Q: Which surface does the nanobody cover on its target, a bacterial thioredoxin family protein?

Target sequence: MKFVELKSQEMLEELKKEGKYLLYFKTSTCNVCDVMQEKIKEKFEDIDLSMGLVQIETMPALRGQYLVFSGPTLLVFDGEKEIHRESRFIELDRLERVLDLWLS

Starting nanobody: QVQLVESGGGLVQAGGSLRLSCAASGSPIIMAVNGWYRQAPGKQRELVATIRNASDIEYADSVKGRFTISRDNAKNTVYLQMNSLKPEDTAVYYCRHSRKEFGRREDYWGQGTQVTVSS

A: It covers the target's acidic loop from Glu45 to Asp48 and a helix bearing Asp93, Glu96, Leu99, Asp100 and Leu103. Numbering is sequential along each chain, with no antibody scheme. All structures and outcomes here are computed, not measured. Each mutant is compared with the parent, the best design up to that point.

Q: The binder's Lys100, in CDR3, lies against target Glu45 and hydrogen-bonds to Asp46 through its backbone. Does p.Lys100His gain or lose affinity?

A: It is predicted to lose affinity. No reliable pose emerges, but shorter, mostly neutral histidine probably suits the acidic loop less well.

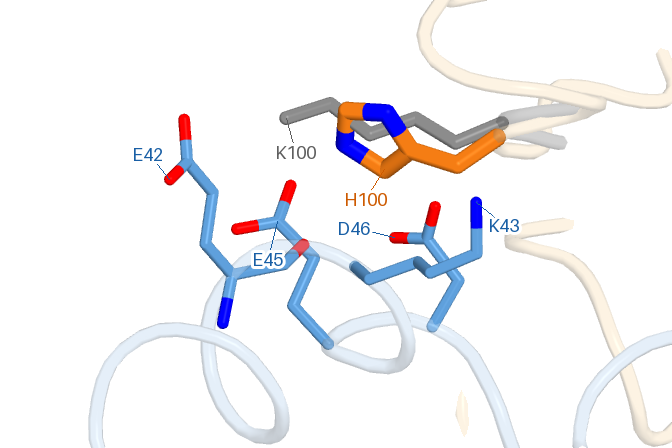
The p.Lys100His site by target Glu42, Lys43, Glu45 and Asp46, with the old side chain gray, the new one orange and target residues blue. Throughout, dashed lines are the polar contacts of just the one model drawn; only those that persist from model to model count as bonds in the text.

Q: Ser98 in CDR3 only grazes target Asp46. How does p.Ser98Thr rate?

A: Most likely harmful, by prediction. The pose becomes uncertain, and so slight a contact does not explain why.

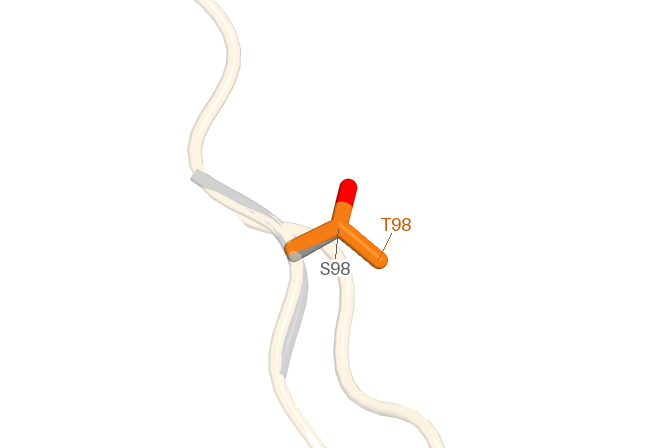
The p.Ser98Thr site, with no target residue near enough to draw.

Q: Asn53 in CDR2 rests on target Asp48. Would p.Asn53Ser hurt the grip?

A: No, the prediction improves, and this mutant becomes the parent. Serine still rests on Asp48, so the contacts offer no clear reason; a smaller side chain may simply fit more easily.

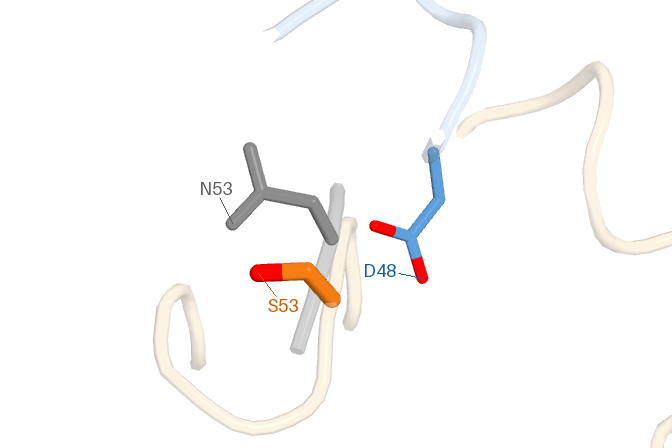
The p.Asn53Ser site beside target Asp48.

Q: Arg105 in CDR3 forms salt bridges with target Glu45 and Asp46. Is p.Arg105Lys stronger, weaker or unchanged?

A: Weaker, as modelled. Lysine keeps the bridges, but the binder's Lys100 loses its backbone hydrogen bond to Asp46. Arginine's broad guanidinium group may hold the loops together more precisely.

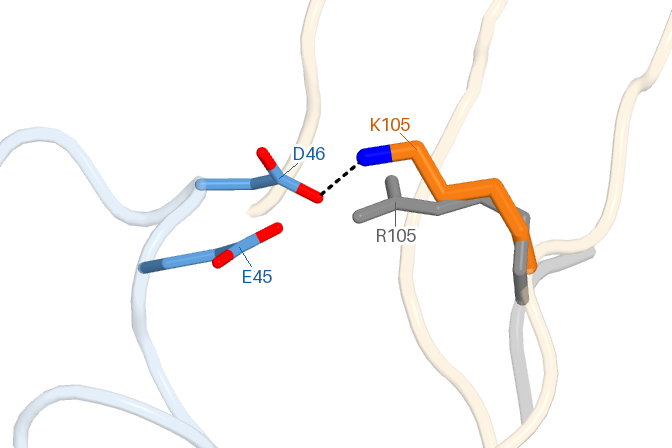
The p.Arg105Lys site with target Glu45 and Asp46.

Q: Arg99 in CDR3 pairs with Glu96 and Asp100 on the target helix. Which way would p.Arg99Lys move binding?

A: Downward, in the prediction. Lysine forms no salt bridge and merely brushes target Asp46 and Asp100. Spanning the helix's acids seems to take arginine's reach and forked tip.

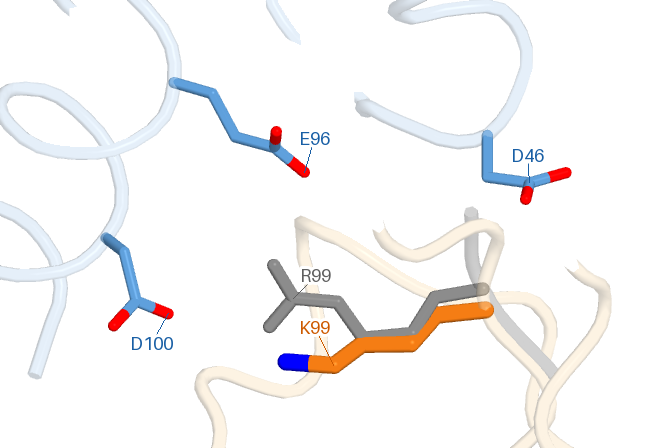
The p.Arg99Lys site with target Asp46, Glu96 and Asp100.

Q: Phe102 in CDR3 leans on target Asp93 and Glu96, with a backbone hydrogen bond to Glu96. Does p.Phe102Gly give the target a stronger partner?

A: Yes, a stronger one is predicted, and it becomes the parent. The hydrogen bond survives without the ring. An aromatic group probably gains little among carboxylates, while glycine lets the loop turn freely.

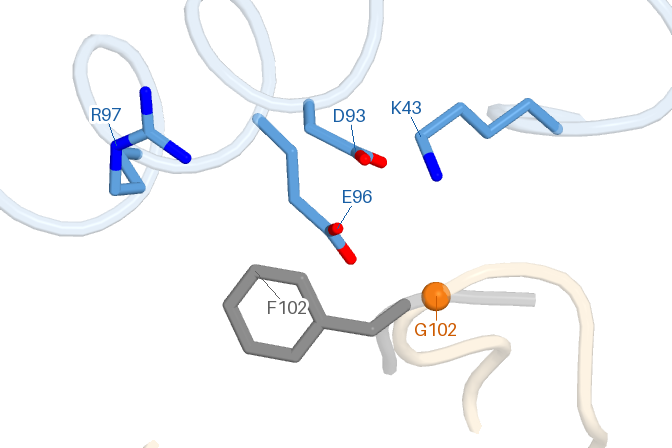
The p.Phe102Gly site with target Lys43, Asp93, Glu96 and Arg97.

Q: Back at the binder's Arg105, which bridges target Glu45 and Asp46, does p.Arg105Met gain or lose affinity?

A: It loses a great deal of predicted affinity. Methionine hardly reaches Asp46, the bridges vanish, and the binder's Lys100 loses its backbone bond to Asp46. Length without charge is apparently insufficient.

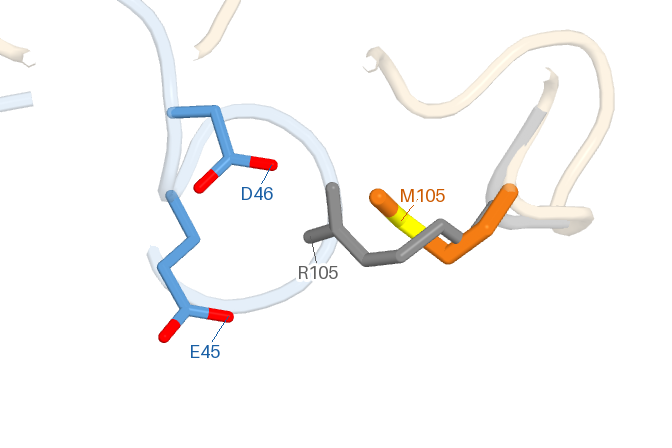
The p.Arg105Met site with target Glu45 and Asp46.

Q: Val33 in CDR1 sits against target Asp46. How does p.Val33Arg rate?

A: Beneficial, the prediction suggests, so it is carried forward. Arg33 itself only skims Asp46, but the binder's Arg52 now meets Asp46 and hydrogen-bonds to the target's Ile47 backbone. Binder Lys100 trades its backbone bond to Asp46 for contact with target Lys43. The benefit may come from this rearrangement and from added positive charge.

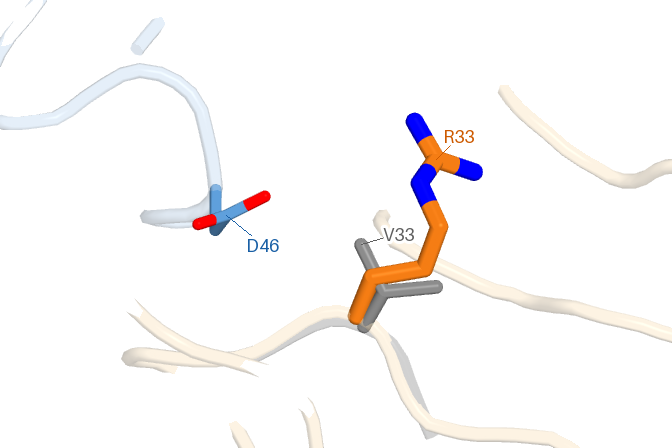
The p.Val33Arg site beside target Asp46.

Q: Ile30 in CDR1 nestles against target Asp48 and Leu103 and bonds backbone to backbone with Asp48. Would p.Ile30Ala hurt the grip?

A: Yes, modelled binding weakens. The backbone bond stays, but the side-chain packing goes, and binder Ser53 leaves Asp48. Binder Pro28 picks up target Asp100 and Ser104, which apparently cannot make up for the lost bulk.

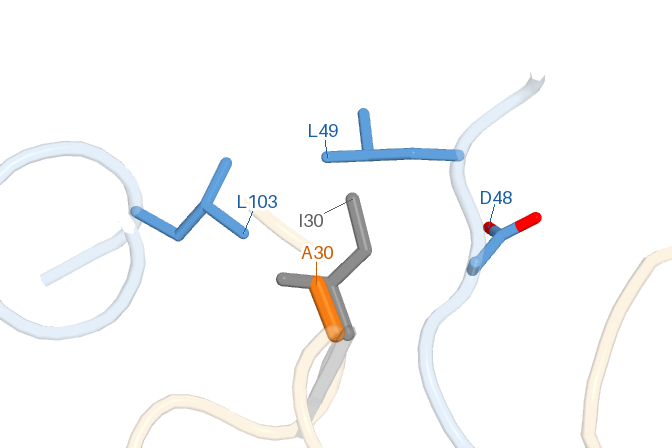
The p.Ile30Ala site with target Asp48, Leu49 and Leu103.

Q: Arg52 in CDR2 touches target Asp46 and hydrogen-bonds to the Ile47 backbone. Is p.Arg52Lys stronger, weaker or unchanged?

A: Weaker, by prediction. Lysine gives up these contacts and just grazes target Asp48. Although binder Arg33 gains a salt bridge with target Glu45, arginine's bond to the backbone seems to matter more.

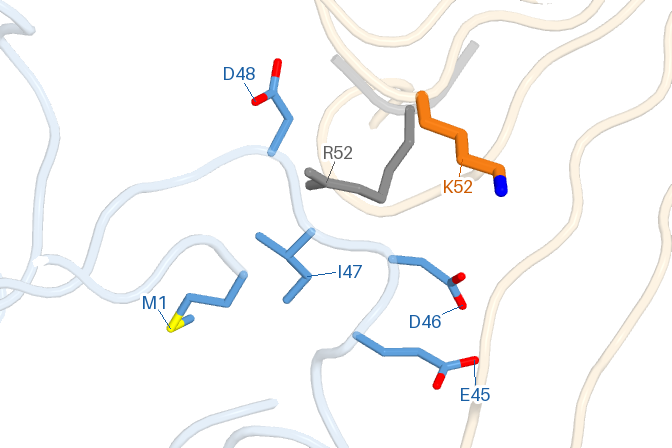
The p.Arg52Lys site with target Met1 and Glu45 through Asp48.

Q: Which way would p.Arg105Gln, replacing the binder's bridges to target Glu45 and Asp46, move binding?

A: Sharply downward, as computed. Glutamine finds no stable contact, and the pose shifts, pulling binder Ile30 off target Asp48. With both neutral replacements faring worse than lysine, the charge here looks like an anchor.

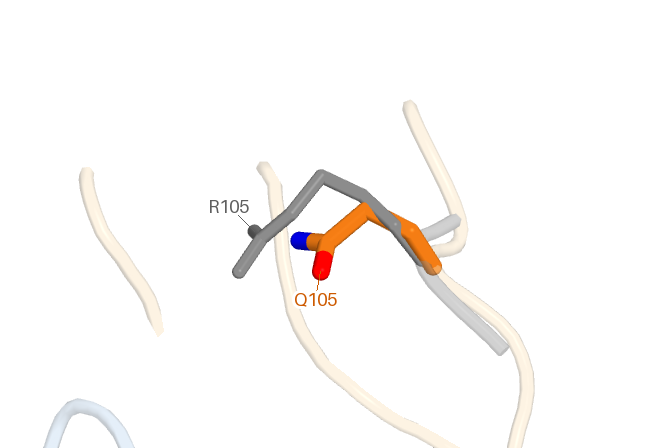
The p.Arg105Gln site, with the old binder laid onto the new pose and no target residue near enough to draw.

Q: Does p.Arg99Ile, at the binder arginine paired with target Glu96 and Asp100, make a stronger partner?

A: No, a far weaker one is predicted, with no dependable pose. A short hydrocarbon side chain presumably leaves those acids without a partner.

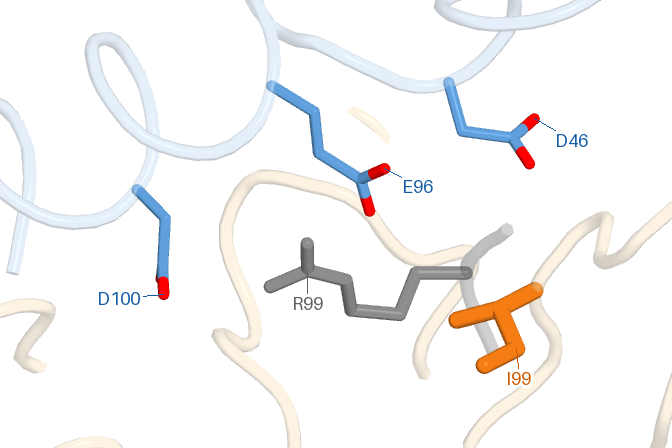
The p.Arg99Ile site with target Asp46, Glu96 and Asp100.

Q: The binder's Ile30 holds target Asp48 and Leu103. Does p.Ile30Thr gain or lose affinity?

A: It loses predicted affinity. Threonine keeps Leu103 but abandons Asp48 and hydrogen-bonds to target Asp100. Binder Pro28 and Met31 slip off Leu103, and Arg52 loses its bond to target Ile47. A short polar group seems to draw CDR1 out of place.

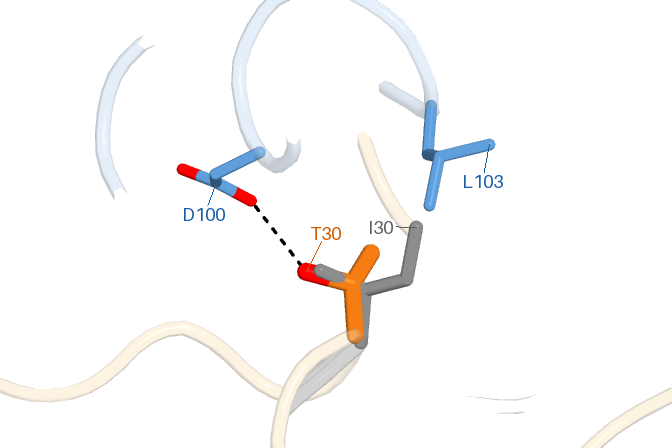
The p.Ile30Thr site with target Asp100 and Leu103, the old binder laid onto the new pose.

Q: The binder's Gly102 hydrogen-bonds through its backbone to target Glu96. How does p.Gly102Pro rate?

A: Probably harmful, as modelled. The bond disappears, and proline only brushes target Lys43. Binder Glu101 comes close to the like-charged Glu96, and binder Lys100 loses a hydrogen bond to the target's Glu42 backbone. Proline is rigid and has no amide hydrogen to donate, either of which could be responsible.

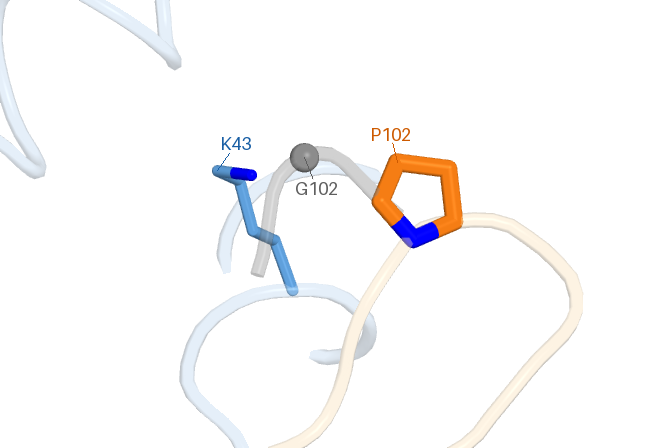
The p.Gly102Pro site with target Lys43, the old binder laid onto the new pose.

Q: Would p.Gly102Thr, at that same backbone link to target Glu96, hurt the grip?

A: Yes, predicted binding weakens. Threonine holds no lasting contact, and the pose moves, separating binder Ile30 from target Asp48. Since glycine also outdoes phenylalanine and proline, this turn probably favors flexibility and little bulk.

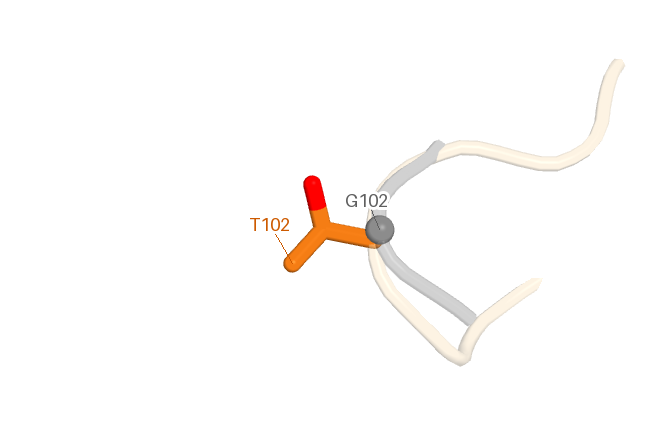
The p.Gly102Thr site, with the old binder laid onto the new pose and no target residue near enough to draw.

Q: Ala32 in CDR1 makes only glancing contact with target Asp46. Is p.Ala32Glu stronger, weaker or unchanged?

A: Much weaker, in the prediction, and no trustworthy pose is found. A larger, negative side chain could both crowd and repel the acidic loop.

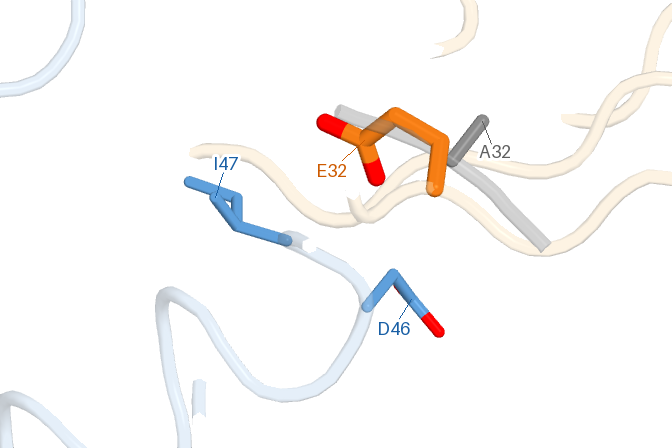
The p.Ala32Glu site with target Asp46 and Ile47, the mutant laid onto the parent's pose.

Q: Glu101 in CDR3 lies at the fringe of target Glu96. Which way would p.Glu101Lys move binding?

A: Upward, as computed, making this the new parent. Lysine also barely meets Glu96 and forms no salt bridge. The likely gain comes from replacing repulsion with longer-range attraction to an acidic surface.

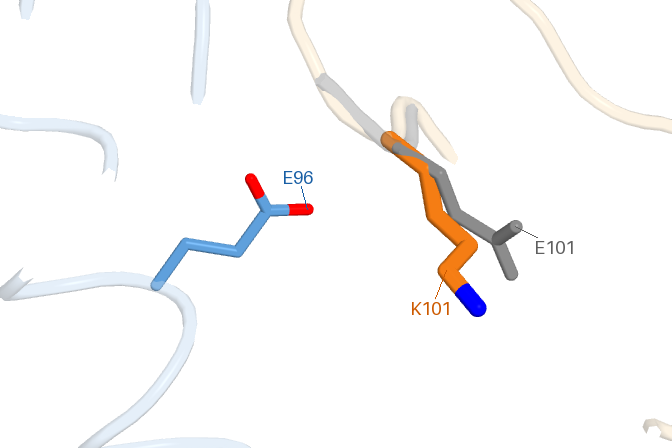
The p.Glu101Lys site beside target Glu96.

Q: Does p.Arg99Trp, in place of the binder's bridges to target Glu96 and Asp100, make a stronger partner?

A: No, a much weaker one is expected. Tryptophan only skims target Asp46 and Asp100, and binder Lys100 leaves target Lys43. Bulk apparently cannot stand in for arginine's charge and shape.

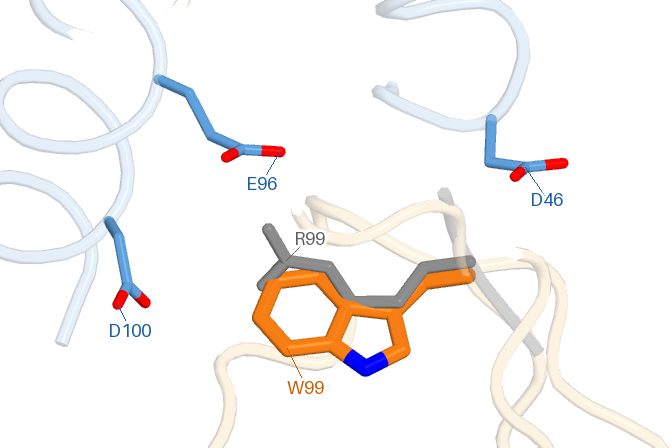
The p.Arg99Trp site with target Asp46, Glu96 and Asp100.

Q: The binder's Ile30 now contacts target Asp48, Leu49 and Leu103, keeping its backbone bond to Asp48. Does p.Ile30Lys gain or lose affinity?

A: Neither; predicted affinity is about the same, and the parent stays. Lysine keeps the backbone bond and Leu103, drops Leu49, and adds a salt bridge and a further hydrogen bond to Asp48. Unlike alanine or threonine, it plausibly has enough carbon chain to replace isoleucine, with the polar gains offsetting lost packing.

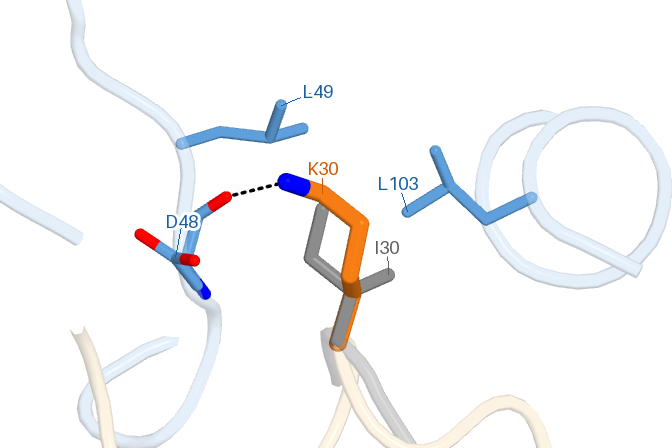
The p.Ile30Lys site with target Asp48, Leu49 and Leu103.

Q: Which design is best overall?

A: It is p.Val33Arg/p.Asn53Ser/p.Glu101Lys/p.Phe102Gly, predicted to bind far better than the start, with a confidently modelled interface.

Final nanobody: QVQLVESGGGLVQAGGSLRLSCAASGSPIIMARNGWYRQAPGKQRELVATIRSASDIEYADSVKGRFTISRDNAKNTVYLQMNSLKPEDTAVYYCRHSRKKGGRREDYWGQGTQVTVSS

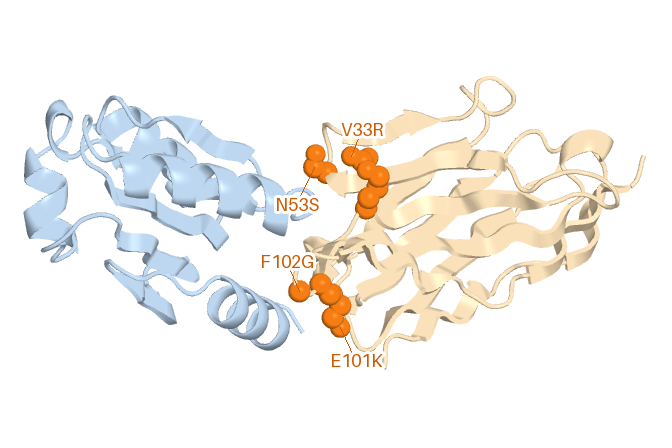
The final complex, with the target pale blue, the binder pale orange and side chains that differ from the start as orange spheres.

Q: What does this target want from a binder?

A: The predictions favor positive charge facing its acids, with arginine specifically at binder position 99 for target Glu96 and Asp100, at 105 for Glu45 and Asp46, and at 52 for the Ile47 backbone. Lysine suits binder position 100, beside target Glu45, and extra positive charge at 33 and 101 helps even without close pairing.

In CDR1, they favor isoleucine or lysine at 30, resting on target Leu103 with its backbone bonded to Asp48. Binder Pro28 and Met31 also cover Leu103, and framework Arg71 pairs with Asp48, though none of these is varied. Small residues are preferred elsewhere in the binder: alanine at 32, serine at 53 and 98, and glycine at 102.

They argue against acidic residues at 32 or 101, short side chains at 30, proline or bulk at 102, and replacing the anchoring arginines, even with lysine.